Mutating a nanobody against an archaeal DUF302 domain-containing protein

Target, a DUF302 domain-containing protein from Archaea: MNQSKIFFKETNKSTDEIVKRIKELAKEFGFIVRYNTNMVEEYKTHNVDVRPDMKYRTIMLCIPQKAYNSVISNSKRASLIMPKQISIYKDKDTKKTIISHLMIGSDFLKEVLPDDEMVQKSIPASCKKVVELIKLI

Starting nanobody, numbered sequentially along the chain: EVQLVESGGGLVQPGGSLRLSCAASGYTVSDWRNGWYRQAPGKGREFVAAIISDGDTSYADSVKGRFTISRDNSKNTVYLQMNSLRAEDTAVYYCAAREEGYYSSPYWGQGTQVTVSS

Structure prediction before any mutation:
Amino acid sequence: MNQSKIFFKETNKSTDEIVKRIKELAKEFGFIVRYNTNMVEEYKTHNVDVRPDMKYRTIMLCIPQKAYNSVISNSKRASLIMPKQISIYKDKDTKKTIISHLMIGSDFLKEVLPDDEMVQKSIPASCKKVVELIKLI
Amino acid sequence: EVQLVESGGGLVQPGGSLRLSCAASGYTVSDWRNGWYRQAPGKGREFVAAIISDGDTSYADSVKGRFTISRDNSKNTVYLQMNSLRAEDTAVYYCAAREEGYYSSPYWGQGTQVTVSS
Repeated sequence: MNQSKIFFKETNKSTDEIVKRIKELAKEFGFIVRYNTNMVEEYKTHNVDVRPDMKYRTIMLCIPQKAYNSVISNSKRASLIMPKQISIYKDKDTKKTIISHLMIGSDFLKEVLPDDEMVQKSIPASCKKVVELIKLI
Repeated sequence: EVQLVESGGGLVQPGGSLRLSCAASGYTVSDWRNGWYRQAPGKGREFVAAIISDGDTSYADSVKGRFTISRDNSKNTVYLQMNSLRAEDTAVYYCAAREEGYYSSPYWGQGTQVTVSS
């Protein structure tokens, strides 16, 4: 995939059901769940007056040994999005839950790390794997 | 080229019904996300209804139970059946479409006027 895009899927499942399902699927895909954040609670903790019906979760998926090896081989990769984030957000208008993922394409990676041909292929492949996981929810 | 052409608007009394049609070309309606939006004078465009590839539907709270979105894949057409119409349903209704799975700007029709007045 050359171009960066935001993949999304709509569902009637609740944000809690989706978080549970992602945790199950992550094991099958070889990911661990690094961060599982309720963004509504984070906002409230910082005194943001959150809309009563807001549902917003983020989950980061990681393969820790791969992430470590990648940064050690080229430290410039440390600024990339190495843990893969999934966003789970209830749409105000449709009331559907949206599951989304930013897919980083090779064109962006060629721009920021032109000499790292390996990362230009591996990050887009990782993003595709996350999208495959989301499609099974 | 993707094109959307709305029809079926008009003047109707409160409590009446209308069926809007959106004839689509340049894509297959069953493969995309199709929806209806409306804009009353002096207001922003608001979501009315949507139907996605698997046939699942969604509705704004203000129209739920009164409006039904549907499609006829053989005619490549999307419909909005509007029942129990109220004065506040008066608006220009727009058909909208975009590919599923990735965010992009939707394609829009030119709109059809619906006026609910006694």

All structures and binding outcomes here come from computational prediction, not measurement.

1. The binder mutation R98D, in CDR3, ranked better than the start. R98 had only grazed target F8, and the aspartate made no lasting contact with the target. However, binder R33, which formed a salt bridge with target E10, now also packed against target F8. The benefit may have been indirect, with the shorter side chain leaving R33 room to settle. R98D was carried forward.

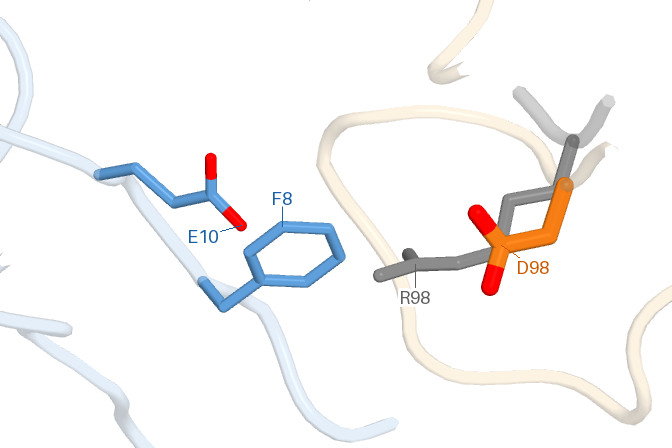
R98D is shown with target F8 and E10, with the old side chain in gray, the new one in orange and target residues in blue. Throughout, dashed lines are the polar contacts of just the one model drawn; the text goes by what most predictions agree on, which may be fewer bonds.

2. Y102F, in CDR3, ranked about level with the best design so far. The tyrosine had packed against target K5, F7 and M103, and phenylalanine kept these partners while adding target I6. This suggested that the ring did the packing and the hydroxyl mattered little. Y102 was retained.

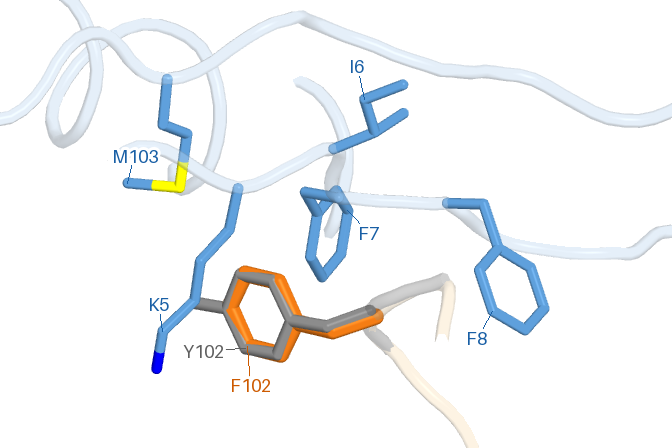
Y102F is shown with target K5, I6, F7, F8 and M103.

3. A mutant combining S58R in CDR2 with G101V and Y102V in CDR3 ranked far worse and was discarded. Beforehand, binder S58 had rested against target T94, G101 had made a backbone hydrogen bond with target F8, and Y102 had covered target K5, F7 and M103. The mutant could not be placed reliably on the target, so its contacts were unknown, and no single mutation could be blamed.

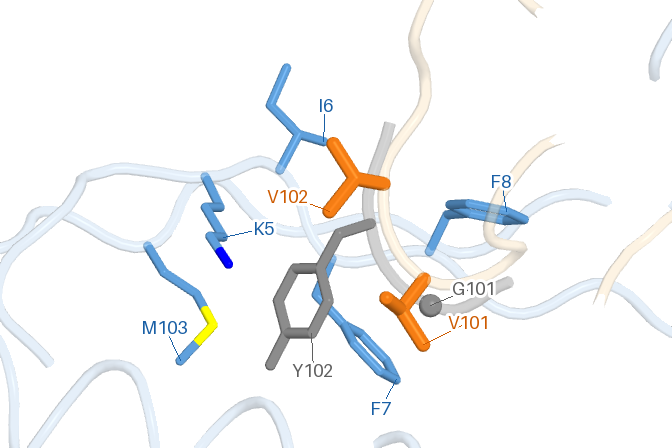
Y102V and G101V are laid onto the earlier design's pose, beside target K5, I6, F7, F8 and M103.

4. G101L alone was expected to give a far weaker binder and was not kept. The CDR3 glycine had paired backbone to backbone with F8 in a target strand, whereas leucine yielded no trustworthy model of the complex. Glycine has no side chain and permits unusual backbone angles, and either property may have let the loop lie close to that strand.

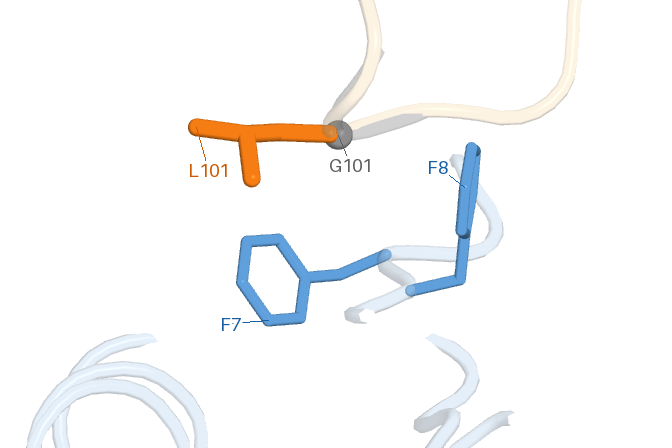
G101L is shown with target F7 and F8.

5. G101W also ranked far worse. The backbone pairing with target F8 again gave way to an uncertain binding arrangement. Since both an aliphatic and an aromatic replacement fared badly, the likely problem was added bulk or lost backbone freedom. G101 stayed.

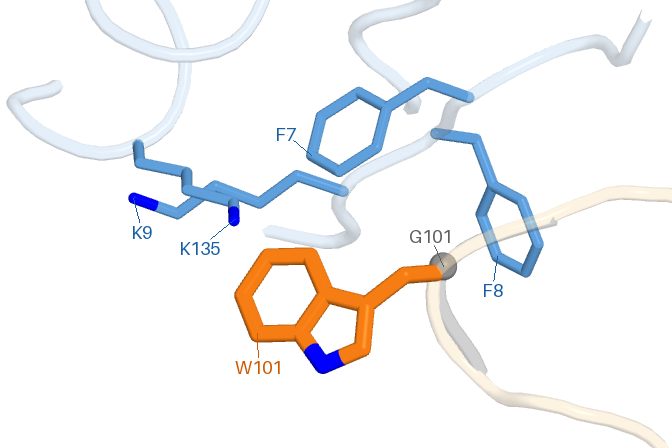
G101W is shown with target F7, F8, K9 and K135.

6. E100Q, in CDR3, was expected to hurt. The glutamate had brushed target F8, and the neutral glutamine brushed target E10 instead. Meanwhile, binder R33 lost its packing against target F8. That loss may explain how a residue with so little direct contact affected the outcome. E100 remained.

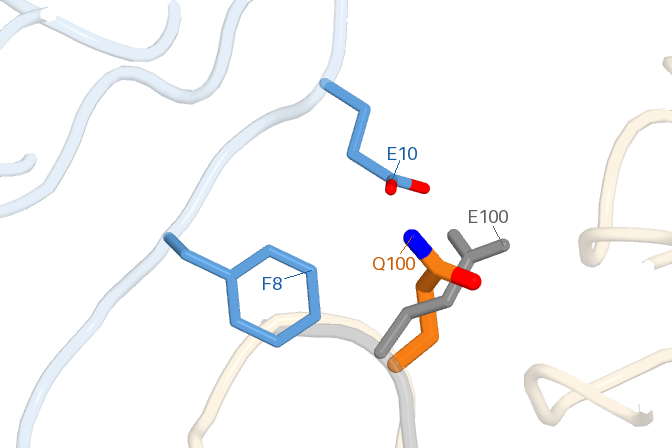
E100Q is shown with target F8 and E10.

7. With D56S, in CDR2, the ranking was essentially unchanged. The aspartate's salt bridge with target K96 became a hydrogen bond from serine to the same lysine. A small polar partner apparently sufficed in this setting, even without a charge. The best design so far kept D56.

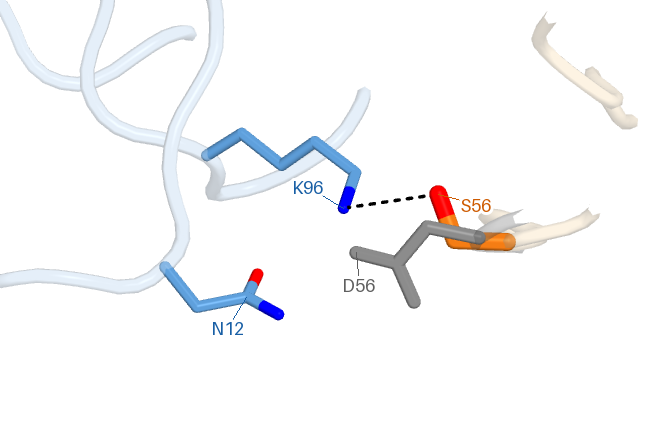
D56S is shown with target N12 and K96.

8. I52Y, in CDR2, was expected to give a far stronger binder. Isoleucine had scarcely reached target E10, but tyrosine packed against both E10 and K96 of the target. Glutamate and lysine have hydrocarbon stems beneath their charged tips, and these probably suited a broad ring. Binder S58 also gained a hydrogen bond to the backbone of target T94. Binder E100 now lay near the like-charged target E10, a possible repulsion that the gains seemed to outweigh. I52Y joined R98D in the best design so far.

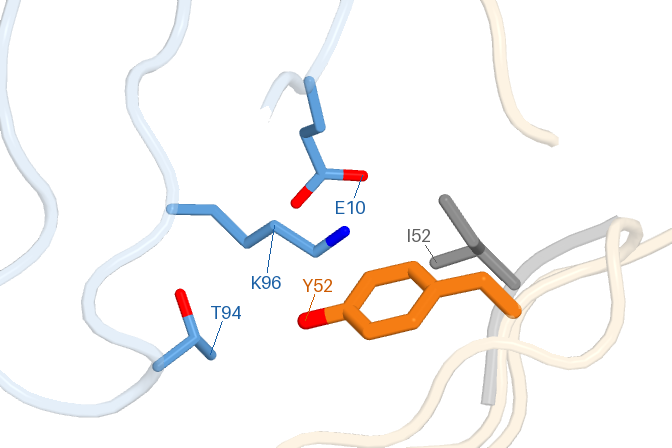
I52Y is shown with target E10, T94 and K96.

9. Together, R33T in CDR1, Y59V in CDR2 and the reversion D98R in CDR3 ranked better. Binder R33 had packed against target F8 and formed a salt bridge with target E10. The restored R98 took over both roles, from a position where aspartate had made no stable contact, while T33 only grazed target E10. Binder Y59 had lightly touched target D93, and valine had no steady partner. The close approach of binder E100 to target E10 also disappeared. Position 98 may have been the better place for the arginine in this setting, although no mutant separated the effects. All three mutations were carried forward.

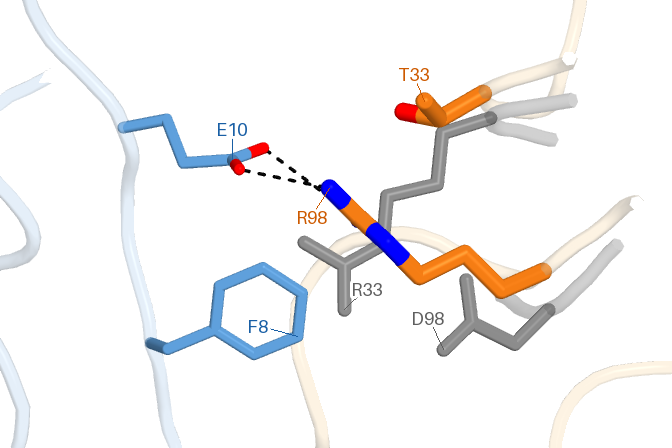
R33T and D98R are shown with target F8 and E10.

10. Y102F, made again on the updated design, left the ranking about where it was. Both rings packed against target K5, F7 and M103, which again suggested that the hydroxyl was dispensable. The tyrosine stayed.

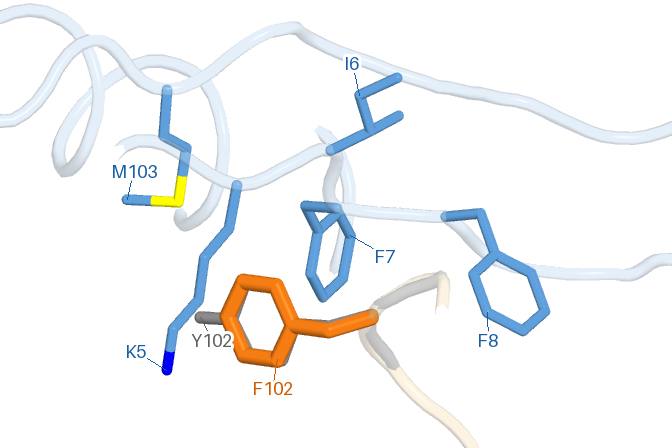
Y102F is shown beside target K5, I6, F7, F8 and M103.

11. D56L ranked far worse than the best design so far and was dropped. By this stage, the CDR2 aspartate made a hydrogen bond to target N12 as well as its salt bridge with target K96. With leucine, no dependable placement on the target emerged. A hydrocarbon side chain can supply neither interaction, so the likely cause was a mismatch with this polar patch.

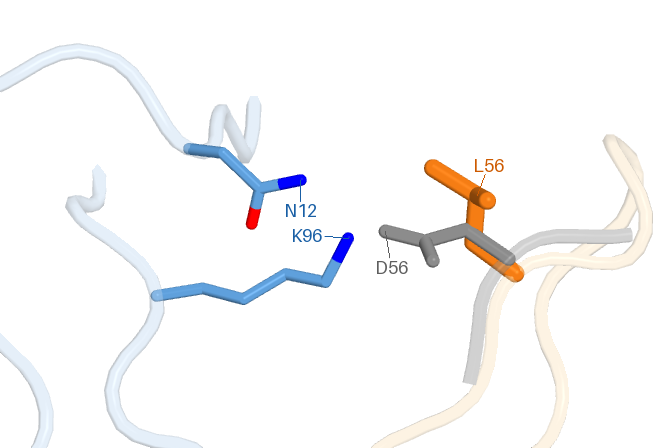
D56L is shown with target N12 and K96.

12. Combining D56L with the CDR3 mutations Y102M and Y103F was expected to hurt greatly, and none was kept. Besides removing the polar partner of target N12 and K96, this mutant replaced the ring lying on target K5, F7 and M103 and altered the one on target I6 and F8. Its modelled complex was too uncertain to reveal new contacts. Because D56L alone had already ranked far worse, the result said little about either CDR3 mutation.

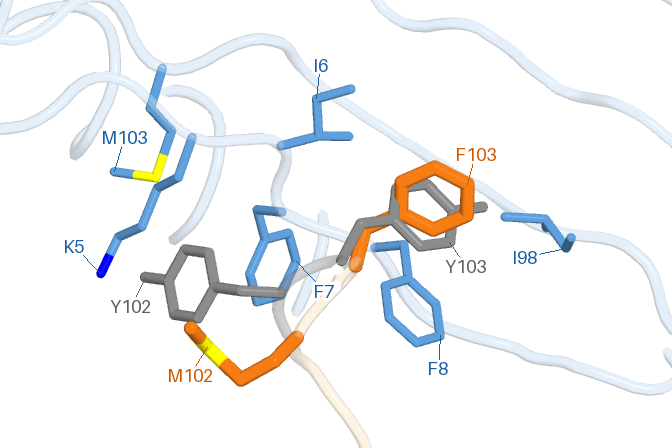
Y102M and Y103F are shown with target K5, I6, F7, F8, I98 and M103.

13. The mutant carrying D56S in CDR2 with E99P and E100Q in CDR3 ranked far worse and was set aside. S56 made a hydrogen bond to target K96, but the salt bridge and the bond to target N12 were gone. P99 skimmed target F8 as E99 had, while Q100 lost the glutamate's faint contact with it. Proline might have strained the loop, E100Q had ranked worse on its own, and D56S might have cost more now that there was a bond to N12 to lose. These possibilities could not be told apart.

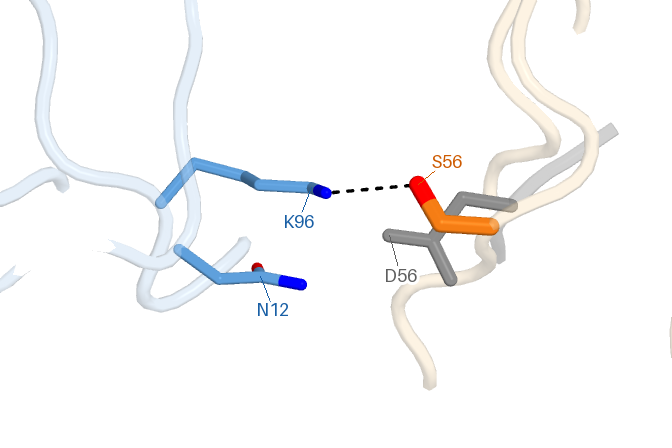
D56S is shown beside target N12 and K96.

14. A far weaker binder was expected from Y52S, in CDR2. The tyrosine had lain against target E10 and K96, and with serine the nanobody found no convincing position on the target. Serine offers a hydroxyl and isoleucine a hydrophobic surface, yet both fell well short of tyrosine. The ring's size and reach therefore seemed important, and Y52 was retained.

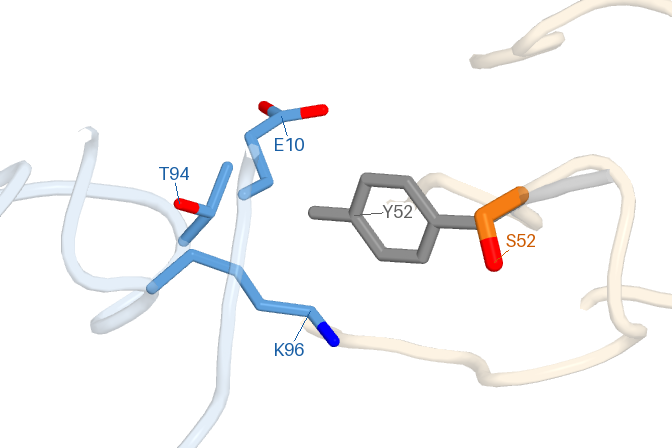
Y52S is laid onto the earlier design's pose, beside target E10, T94 and K96.

15. Y103L, in CDR3, ranked worse and was not adopted. Leucine preserved the backbone hydrogen bond with target I6 and the packing against target I6 and F8, so its own contacts did not explain the drop. Elsewhere, binder Y102 lost contact with target M103, and binder D61 in the framework lost its salt bridge with target K95. The larger ring may have helped to seat the nanobody as a whole.

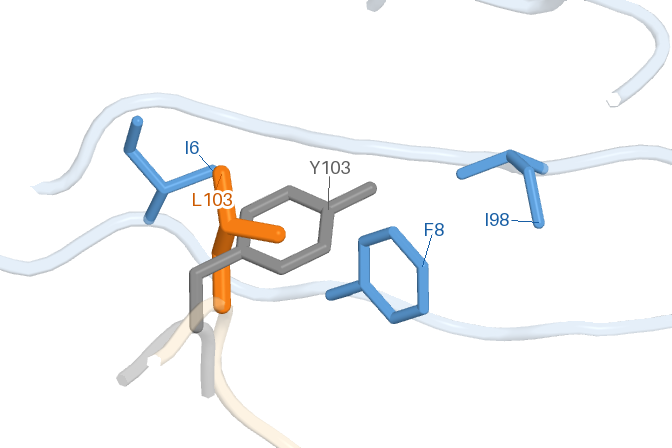
Y103L is shown with target I6, F8 and I98.

The best design overall was mutant 9, which ranked far better than the start and had a confidently predicted interface. It carried R33T, I52Y and Y59V, with position 98 back at its original arginine.

Final sequence: EVQLVESGGGLVQPGGSLRLSCAASGYTVSDWTNGWYRQAPGKGREFVAAIYSDGDTSVADSVKGRFTISRDNSKNTVYLQMNSLRAEDTAVYYCAAREEGYYSSPYWGQGTQVTVSS

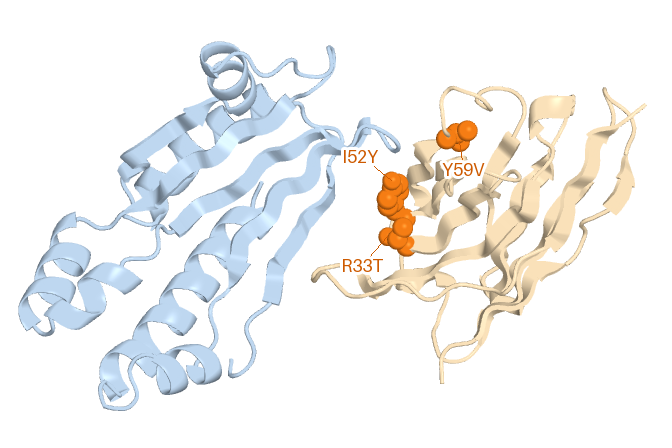
The whole final complex is shown with the target in pale blue, the binder in pale orange and the side chains that differ from the start as orange spheres.

The predictions favor a binder whose CDR3 pairs with the target strand, through backbone hydrogen bonds from G101 to target F8 and from Y103 to target I6. They favor glycine at 101, tyrosine or phenylalanine at 102 against target K5, F7 and M103, and tyrosine over leucine at 103. An arginine that packs against target F8 and pairs with target E10 also appears useful, and the best design supplies it from position 98.

In CDR2, the predictions favor tyrosine at 52 across target E10 and K96, the largest gain from a single mutation. Position 56 suits a small polar residue, with aspartate engaging both N12 and K96 of the target. Binder F47, S58 and D61 complete the interface along target D93 to K95, though none was mutated alone. The changes predicted to be worth avoiding are bulky side chains at 101, leucine at 56, loss of the ring at 52 or 103, and glutamine at 100.